# A minibinder against the Blumeria hordei effector CSEP0029

The binder covers a patch of strands and loops on CSEP0029, a putative effector protein from Blumeria hordei. This surface mixes hydrophobic side chains, charged groups and exposed backbone, and the 63-residue minibinder meets it mainly with two helices. All structures and outcomes here are computed, and none is measured.

Target sequence: MRFFNMAFILQSAALFLPALASYKISHTNEEEKKFMCYNRAIYARDYWEEKLYADRLVQTKQKTEISMKDITNISWPTNKSDLVLYDDNNALHYYFHMLTSIADSVNIRGQTVLIRYSLLIDNYGRVCSIVMHEQGASESETRLLHDVIPELTHPFCVLFG

Starting binder: MFLSGDEVDELVDDAFELIKNSKYASEDMSDDEIMAQARKVLSLWAQQGTDLSFEEFLEEYLQ

Computed backbone of the complex, before any changes:
């Protein structure tokens, strides 16, 4: 069921995939990151102030950490090759932060689809990915965008330099 | 290996020109609408992990 907001992933179908398998590592400086998000690009400058705010919430323990199982569930059963994680042996921690300054709409077969974006950040302030959401009837009701747009195989924007 | 921002911009510009000159742009599509399509095709190509080059993928998309 993917009609809940991203924080609601509570299904007992836990994934036992190895944490280190098939994830990418990026060497692009945080300020130079560019994400291709379906029909638009999102640059580091577009989210920079909100990212800094989110980093402060992480540092002050005001954000709830997400588990690797939660991240994996977002991409299951699809290929997660476009997901960048800076995973190493140091037990990194990950968080979502829904952007408020960026929202879009697209027309899909005559219907307007409202799109919201969240940052997937780690405890070192690196933006690992941007997750695309379809916004439902209220701001708290979102679905992953690939559940609404069949051409998409997963909800992650593609990181380019 | 990731494409640089300049490399991405070049691919998007190339796609823009091909879409603009194709039958796909048979309506009075604005340059902004054509650019959105170019970005969409690049996003889909990158997501699908296909063996096709971007140019090959774009050619199939425009058919």
């Amino acid at each position: 069921m993917r009609f809940f907001n991203m924080a609601f992933i509570l299904q007992s179908a836990a994934l036992f995939l190895p944490a280190l398998a098939s994830y990418k590592i990026s060497h692009t400086n945080e300020e130079e990151k560019k994400f291709m998000c379906y029909n638009r690009a999102i640059y580091a400058r577009d989210y920079w102030e909100e990212k800094l705010y989110a980093d402060r919430l992480v540092q002050t323990k005001q954000k709830t950490e997400i588990s690797m199982k939660d991240i994996t569930n977002i991409s299951w059963p699809t290929n997660k090759s476009d997901l960048v994680l800076y995973d190493d042996n140091n037990a990194l921690h990950y968080y979502f932060h829904m952007l408020t300054s960026i929202a879009d709409s697209v027309n899909i077969r005559g219907q307007t689809v409202l799109i919201r974006y969240s940052l997937l950040i780690d405890n070192y302030g690196r933006v690992c990915s941007i997750v695309m959401h379809e916004q439902g009837a209220s701001e708290s009701e979102t679905r992953l965008l690939h559940d609404v747009i069949p051409e998409l195989t997963h909800p992650f924007c593609v990181l380019f330099g | 290996m990731f494409l640089s921002g300049d490399e991405v911009d070049e691919l998007v510009d190339d796609a823009f020109e091909l879409i603009k000159n194709s039958k796909y742009a048979s309506e009075d599509m604005s340059d902004d609408e054509i650019m959105a399509q170019a970005r969409k095709v690049l996003s889909l190509w990158a997501q699908q992990g296909t063996d096709l080059s971007f140019e090959e993928f774009l050619e199939e998309y425009l058919q």

Each design edits the binder and is compared with the best design so far, initially the starting one.

## Helix contacts with the target's strands and loops

Problem: Val8, in binder helix 1, packs against the target's Phe160. What is Val8Phe predicted to do to the interaction?

Solution: It loosens it in the model, leaving no reliable pose. The ring is probably too bulky for this spot.

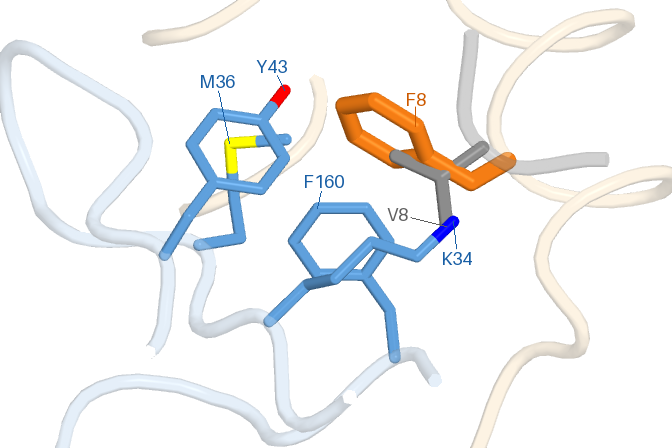
Val8Phe near target Lys34, Met36 and Phe160, with the old side chain gray, the new one orange and target residues blue. Only one of the repeated predictions is pictured each time, with dashes for its possible hydrogen bonds; some don't hold up in repeat predictions, and the text doesn't count them.

Problem: Asp9, also in helix 1, forms a salt bridge with the target's Lys34. Does Asp9Phe gain or lose predicted affinity?

Solution: It loses predicted affinity, and its placement becomes uncertain. An uncharged ring cannot pair with lysine, which may explain the loss.

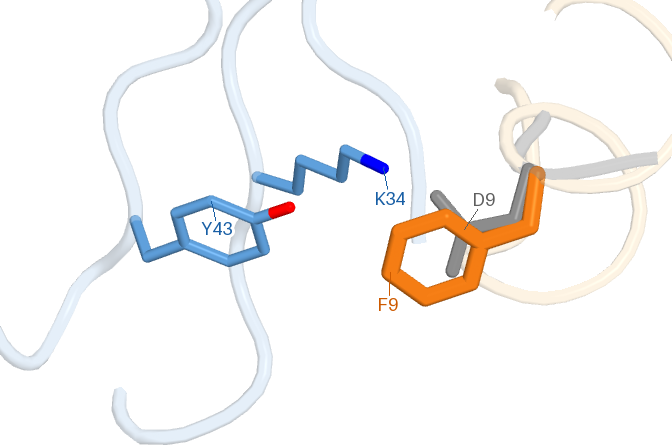
Asp9Phe, laid onto the earlier pose, near target Lys34 and Tyr43.

Problem: Val12 in helix 1 grazes the target's Met36. Gln47 in helix 2 packs against target Leu152 and His154 and hydrogen-bonds to His154 and the backbone of Thr153, His154 and Phe156. Does Val12Met + Gln47Trp compromise predicted binding?

Solution: Yes, predicted binding suffers, with no trustworthy pose. Tryptophan probably cannot reproduce the amide's hydrogen bonds, though either edit could be responsible.

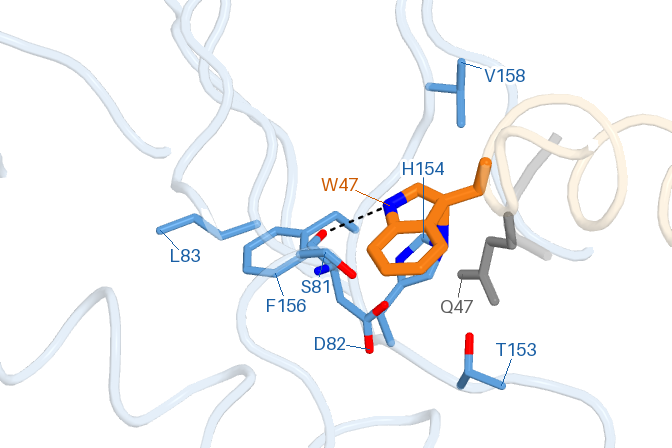
Gln47Trp near target Thr153, His154 and Phe156.

Problem: Arg39 in helix 2 lies against the target's Met36, Asn39 and Arg40. Is Arg39Glu favourable or unfavourable for predicted binding?

Solution: Unfavourable, and the model finds no convincing pose. A negative charge near the target's Arg40 might seem attractive, so the contacts leave this unexplained.

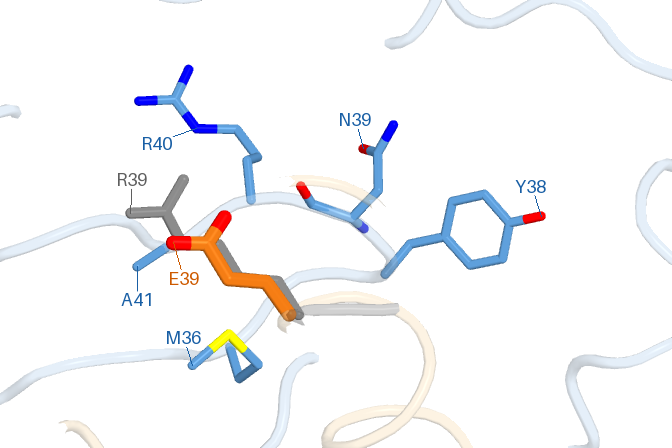
Arg39Glu, laid onto the earlier pose, near target Met36, Asn39 and Arg40.

Problem: Leu42 in helix 2 only brushes the target's Met36. True or false: Leu42Arg would cost some predicted binding.

Solution: True, predicted binding drops and the pose is unresolved. A charge is probably unwelcome in these hydrophobic surroundings.

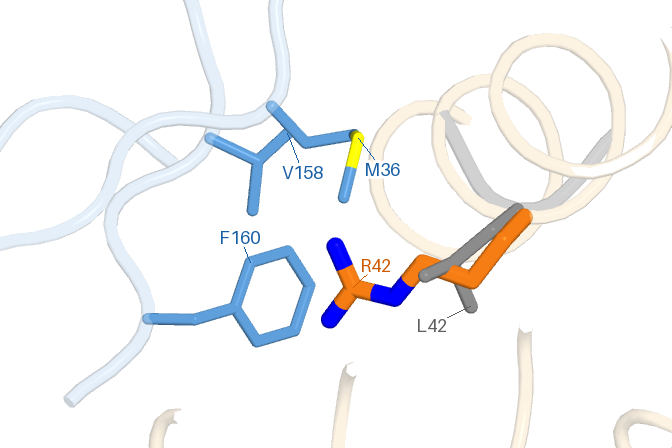
Leu42Arg, laid onto the earlier pose, near target Met36, Val158 and Phe160.

Problem: Leu42Ala shortens that same leucine beside the target's Met36. What is the predicted effect on the interaction?

Solution: It loosens in the model, again without a dependable pose. Leucine's bulk may fill space at the interface or support the binder's own fold.

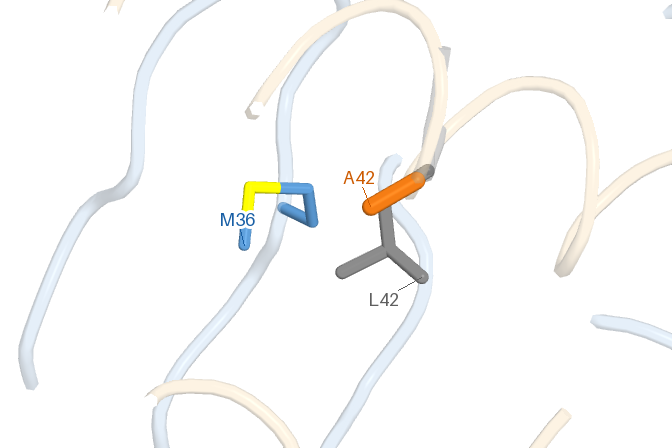
Leu42Ala, laid onto the earlier pose, near target Met36.

Problem: Binder Arg39 rests on the target's Met36, Asn39 and Arg40, while Ser43 in the same helix packs against target Tyr38 and hydrogen-bonds to its backbone. Does Arg39Asn + Ser43Thr gain or lose predicted affinity?

Solution: It gains a great deal of predicted affinity and becomes the best design so far. Both positions keep their partners. Binder Val8 and Leu42 now pack against target Met36, and Leu44 against Tyr38, while Lys40 stops packing on target Asn39 and Gln47 on Leu152. A compact, neutral asparagine may sit better beside the target's Arg40, and threonine adds a methyl while keeping the hydroxyl. Their contributions cannot be separated.

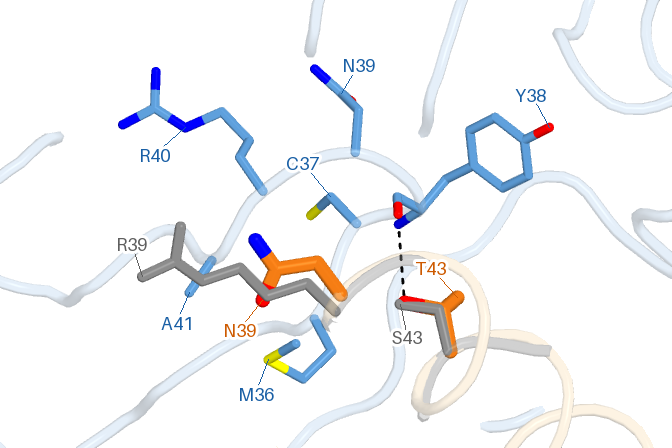
Arg39Asn + Ser43Thr near target Met36, Tyr38, Asn39 and Arg40.

Problem: Binder Leu42 now packs against the target's Met36 and Phe160. Does Leu42Met compromise predicted binding?

Solution: No, it strengthens predicted binding and is carried forward. Methionine keeps both partners, although binder Leu44 leaves target Tyr38. A flexible hydrophobic chain may fit more comfortably here, supplying the bulk alanine lacks without arginine's charge.

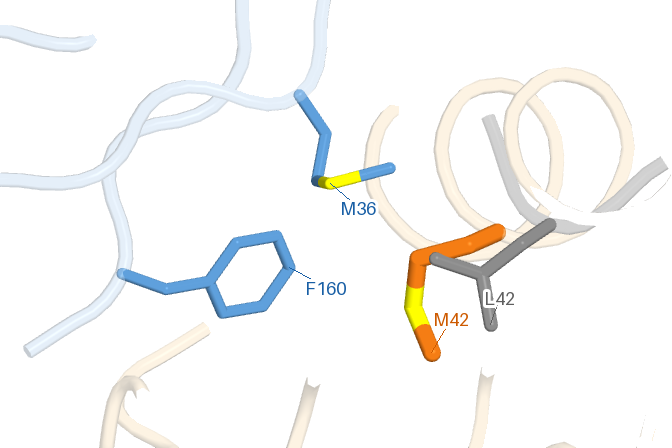
Leu42Met near target Met36 and Phe160.

## Helix 1 and the N-terminal loop

Problem: Binder Val8 now packs against the target's Lys34, Met36 and Phe160, and Val12 lightly touches Met36. Is Val8Thr + Val12Pro favourable or unfavourable for predicted binding?

Solution: Strongly unfavourable in the model, and the pose shifts. Thr8 hydrogen-bonds to target Lys34 but gives up Met36 and Phe160, while Pro12 meets Phe160. Binder Leu3 loses target Phe160 and Gly161. A polar group on a hydrophobic patch and a proline within a helix are both plausible causes.

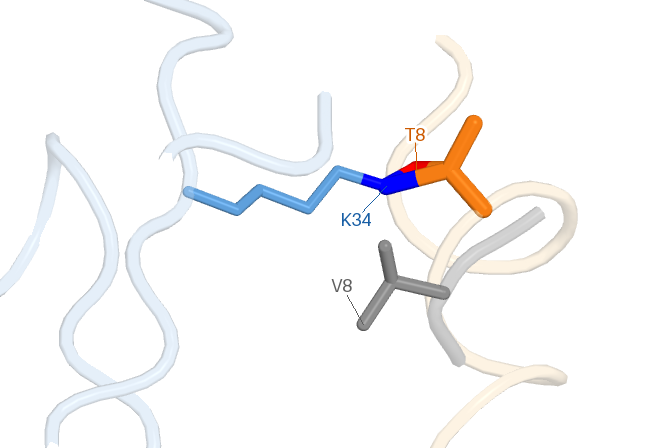
Val8Thr near target Lys34, with the old binder laid onto the new pose.

Problem: Phe2, in the binder's N-terminal loop, has no lasting target contact at this stage, and Gly5 in helix 1 skims target Lys34 and Gly161. True or false: Phe2His + Gly5Ala would cost some predicted binding.

Solution: False; predicted binding improves, and this becomes the best design so far. Ala5 packs against target Lys34, His2 finds no steady partner, and binder Leu3 loses its backbone hydrogen bond to target Gly161. Alanine may add packing and steady the helix, but neither edit is tested alone.

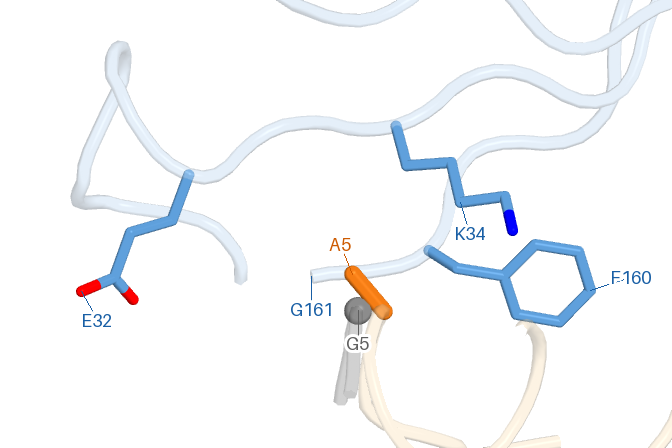
Gly5Ala near target Lys34, Phe160 and Gly161.

## The rim and centre of the interface

Problem: Ser4 in the binder's loop grazes the target's Phe160 and Gly161, and Gln48 in helix 2 grazes Thr153. What is Ser4Thr + Gln48Ala predicted to do to the interaction?

Solution: Nothing notable; the modelled interaction holds, and the pair is not kept. Thr4 still brushes target Gly161, while Ala48 has no regular partner. Such faint contacts probably contribute little.

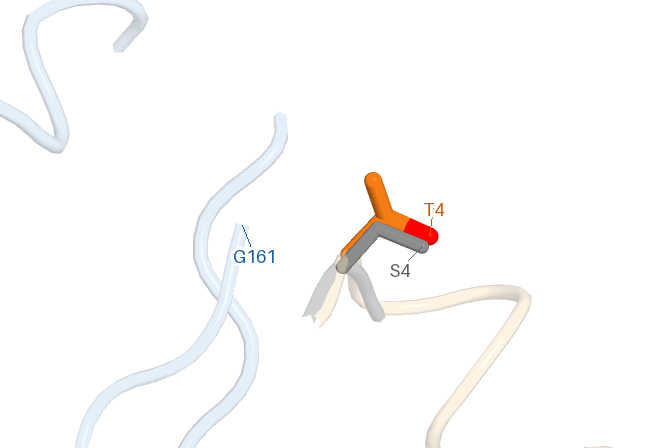
Ser4Thr near target Gly161.

Problem: Binder Ser4 sits at the rim by target Phe160 and Gly161, whereas Thr43 packs against target Met36 and Tyr38 and hydrogen-bonds to the Tyr38 backbone. Does Ser4Asp + Thr43Trp gain or lose predicted affinity?

Solution: It loses much of its predicted affinity, and no credible pose emerges. Tryptophan removes the hydroxyl and likely crowds the centre, though the aspartate may contribute too.

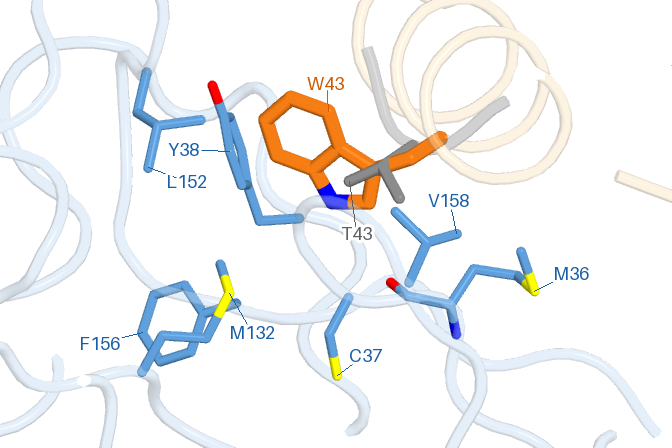
Thr43Trp near target Met36, Tyr38 and Phe156.

Problem: Lys40 in helix 2 packs against the target's Tyr38, shares a backbone hydrogen bond with it and forms a salt bridge with Glu151. Binder Leu44 lies on target Glu151 and Leu152. Does Lys40Arg + Leu44Phe compromise predicted binding?

Solution: No, predicted binding is about the same, and the pair is not kept. Binder Arg40 trades the salt bridge for a hydrogen bond to target Asn39. Phe44 adds target Tyr38 and Gln47 regains Leu152, but Thr43 leaves Met36. Gains and losses may cancel.

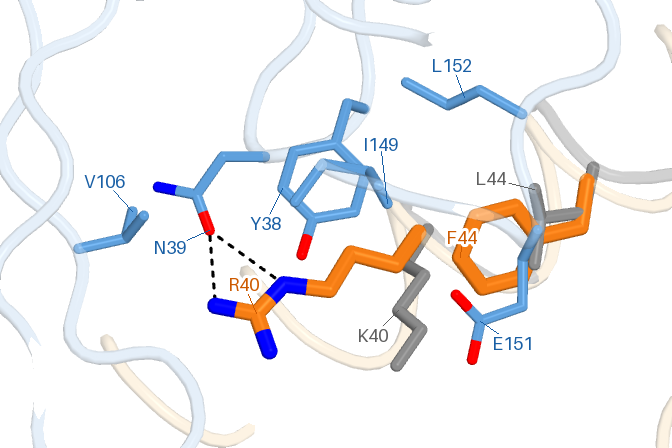
Lys40Arg + Leu44Phe near target Tyr38, Asn39, Glu151 and Leu152.

Problem: Binder Ser4 lightly touches the target's Phe160 and Gly161, and Ala5 rests on Lys34. Is Ser4Gln + Ala5Trp favourable or unfavourable for predicted binding?

Solution: Very unfavourable in the model. Trp5 reaches target Lys34 and Phe160, and Gln4 brushes Ser22. However, binder Val8 and Thr43 both lose target Met36, and binder Asn39 loses a hydrogen bond to the backbone of target Asn39. The large ring may wedge the partners apart, though its effect is not isolated.

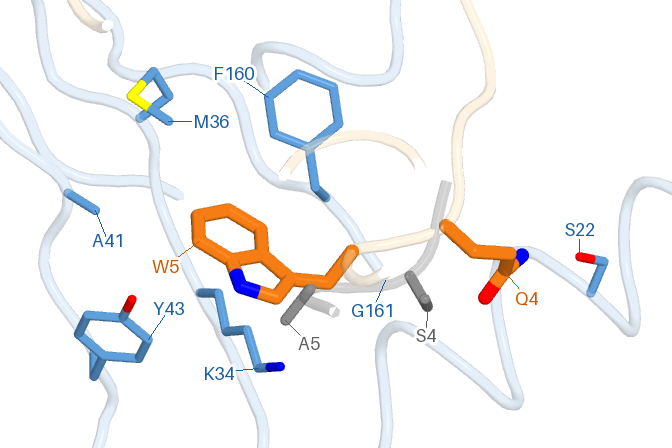
Ser4Gln + Ala5Trp near target Ser22, Lys34 and Phe160.

Problem: Binder Asp9 now pairs with the target's Lys34 and hydrogen-bonds to Tyr43. True or false: Asp9Glu would cost some predicted binding.

Solution: True, and the predicted loss is large. Glu9 keeps both interactions and binder Leu3 regains its backbone bond to target Gly161, yet Leu3 loses Phe160, and Val8 and Thr43 lose Met36. The longer side chain may hold the helix away from the surface. Together with Asp9Phe, this suggests that length matters as well as charge.

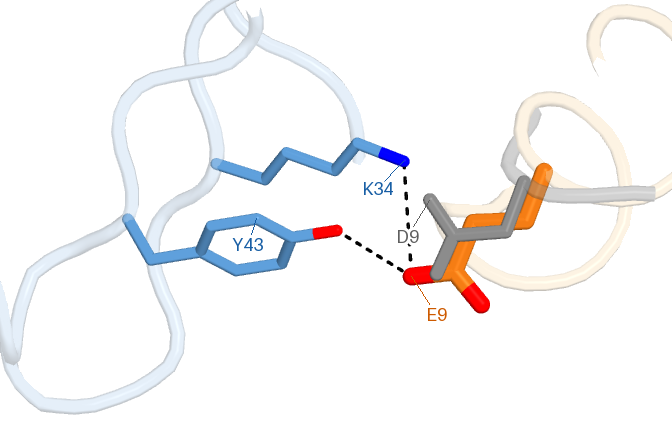
Asp9Glu near target Lys34 and Tyr43.

Problem: Binder Asn39 packs against target Met36, Asn39 and Arg40 and hydrogen-bonds to the target's Asn39 backbone. Binder Lys40 engages target Tyr38 and Glu151. What is Asn39Val + Lys40Gly predicted to do to the interaction?

Solution: It loosens it greatly in the model, leaving the pose undetermined. The pair removes an amide and a salt-bridging side chain, and glycine may also destabilize the helix.

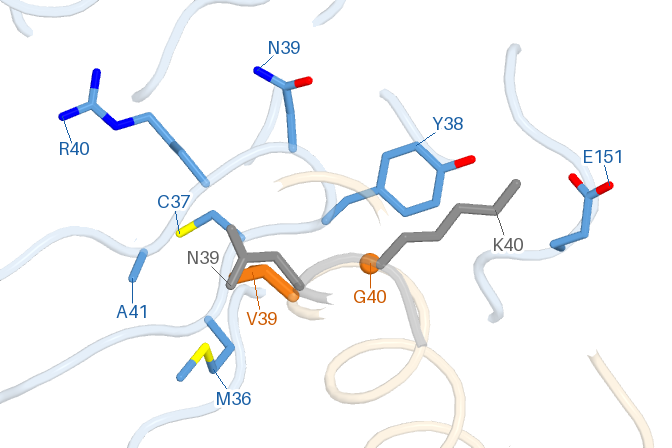
Asn39Val + Lys40Gly near target Tyr38, Asn39, Arg40 and Glu151.

Problem: Binder Gln48 makes only glancing contact with the target's Thr153. Does Gln48Ala alone gain or lose predicted affinity?

Solution: Neither; predicted affinity is essentially unchanged, and the edit is not kept. Ala48 has no stable target contact, so the glutamine appears dispensable.

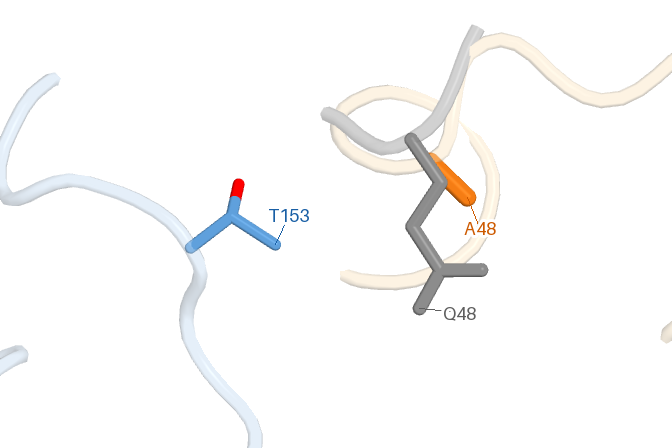
Gln48Ala near target Thr153.

Problem: Leu3, in the binder's loop, packs against the target's Phe160. Does Leu3Phe compromise predicted binding?

Solution: No, predicted binding is intact but no better, so leucine stays. Phe3 meets the same target ring, suggesting that either hydrophobic side chain serves.

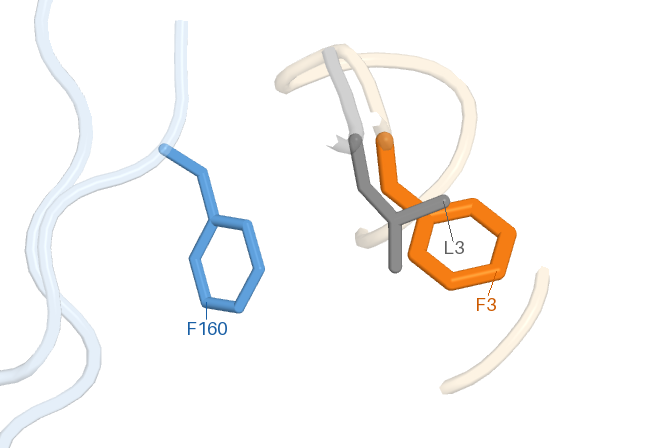
Leu3Phe near target Phe160.

Problem: Binder Leu3 lies on target Phe160. Binder Gln47 packs against target His154 and hydrogen-bonds to Thr153, His154 and the backbone of both, plus that of Phe156. Is Leu3Trp + Gln47Tyr favourable or unfavourable for predicted binding?

Solution: Markedly unfavourable in the model. Trp3 keeps target Phe160 and gains a backbone bond to Gly161. Tyr47 packs against target Leu152, His154 and Val158 but retains only the backbone bonds to His154 and Phe156. Binder Thr43, Leu44 and Ala46 lose target Met36, Leu152 and Phe160, respectively. As with Gln47Trp, a ring probably fits this polar site poorly, though both come with a second edit.

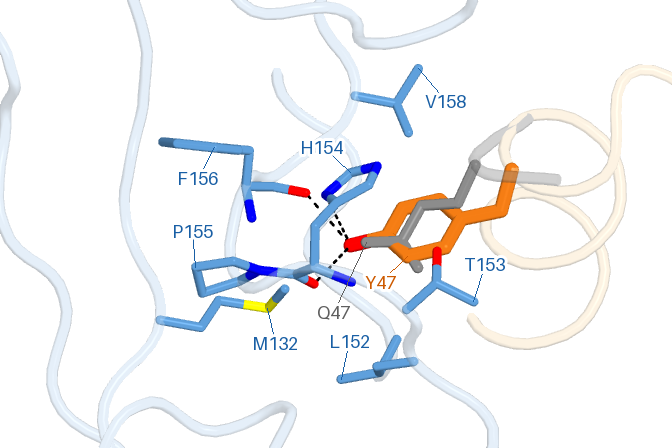
Gln47Tyr near target Thr153, His154, Phe156 and Val158.

## What the target wants

The best design overall carries Phe2His + Gly5Ala + Arg39Asn + Leu42Met + Ser43Thr. It is predicted to bind far better than the start, with a confidently modelled interface.

Final binder: MHLSADEVDELVDDAFELIKNSKYASEDMSDDEIMAQANKVMTLWAQQGTDLSFEEFLEEYLQ

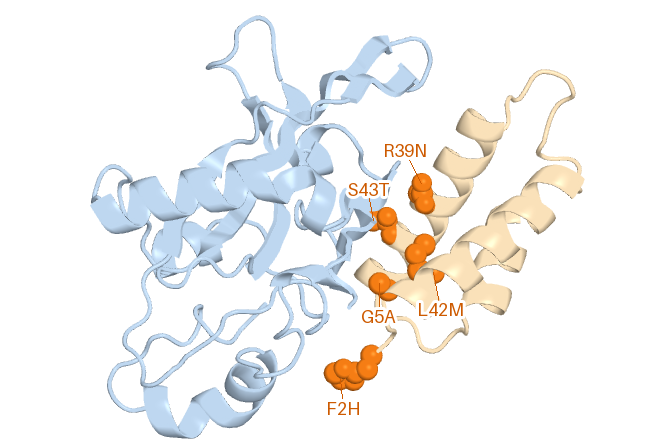
The whole final complex, with the target pale blue, the binder pale orange and side chains that differ from the start as orange spheres.

The predictions favour close hydrophobic packing over the target's Met36, Val158 and Phe160. The binder supplies it with valine at 8, methionine at 42, alanine at 46, and leucine or phenylalanine at 3. Beside target Lys34, they favour a small residue at binder position 5 and a short acid at 9, which also reaches target Tyr43.

Along helix 2, the models favour compact polar side chains that meet exposed target backbone: Asn39 at the target's Asn39, Thr43 at Tyr38, and Gln47 at Thr153, His154 and Phe156. A basic residue at binder position 40 and a hydrophobic one at 44 cover target Tyr38, Glu151 and Leu152, while position 48 matters little.

The predictions argue against phenylalanine at binder positions 8 and 9, glutamate at 9 and 39, and arginine or alanine at 42. With less certainty, since these edits come in pairs, they also disfavour large rings at 5, 43 and 47, and proline at 12 or glycine at 40 within the helices.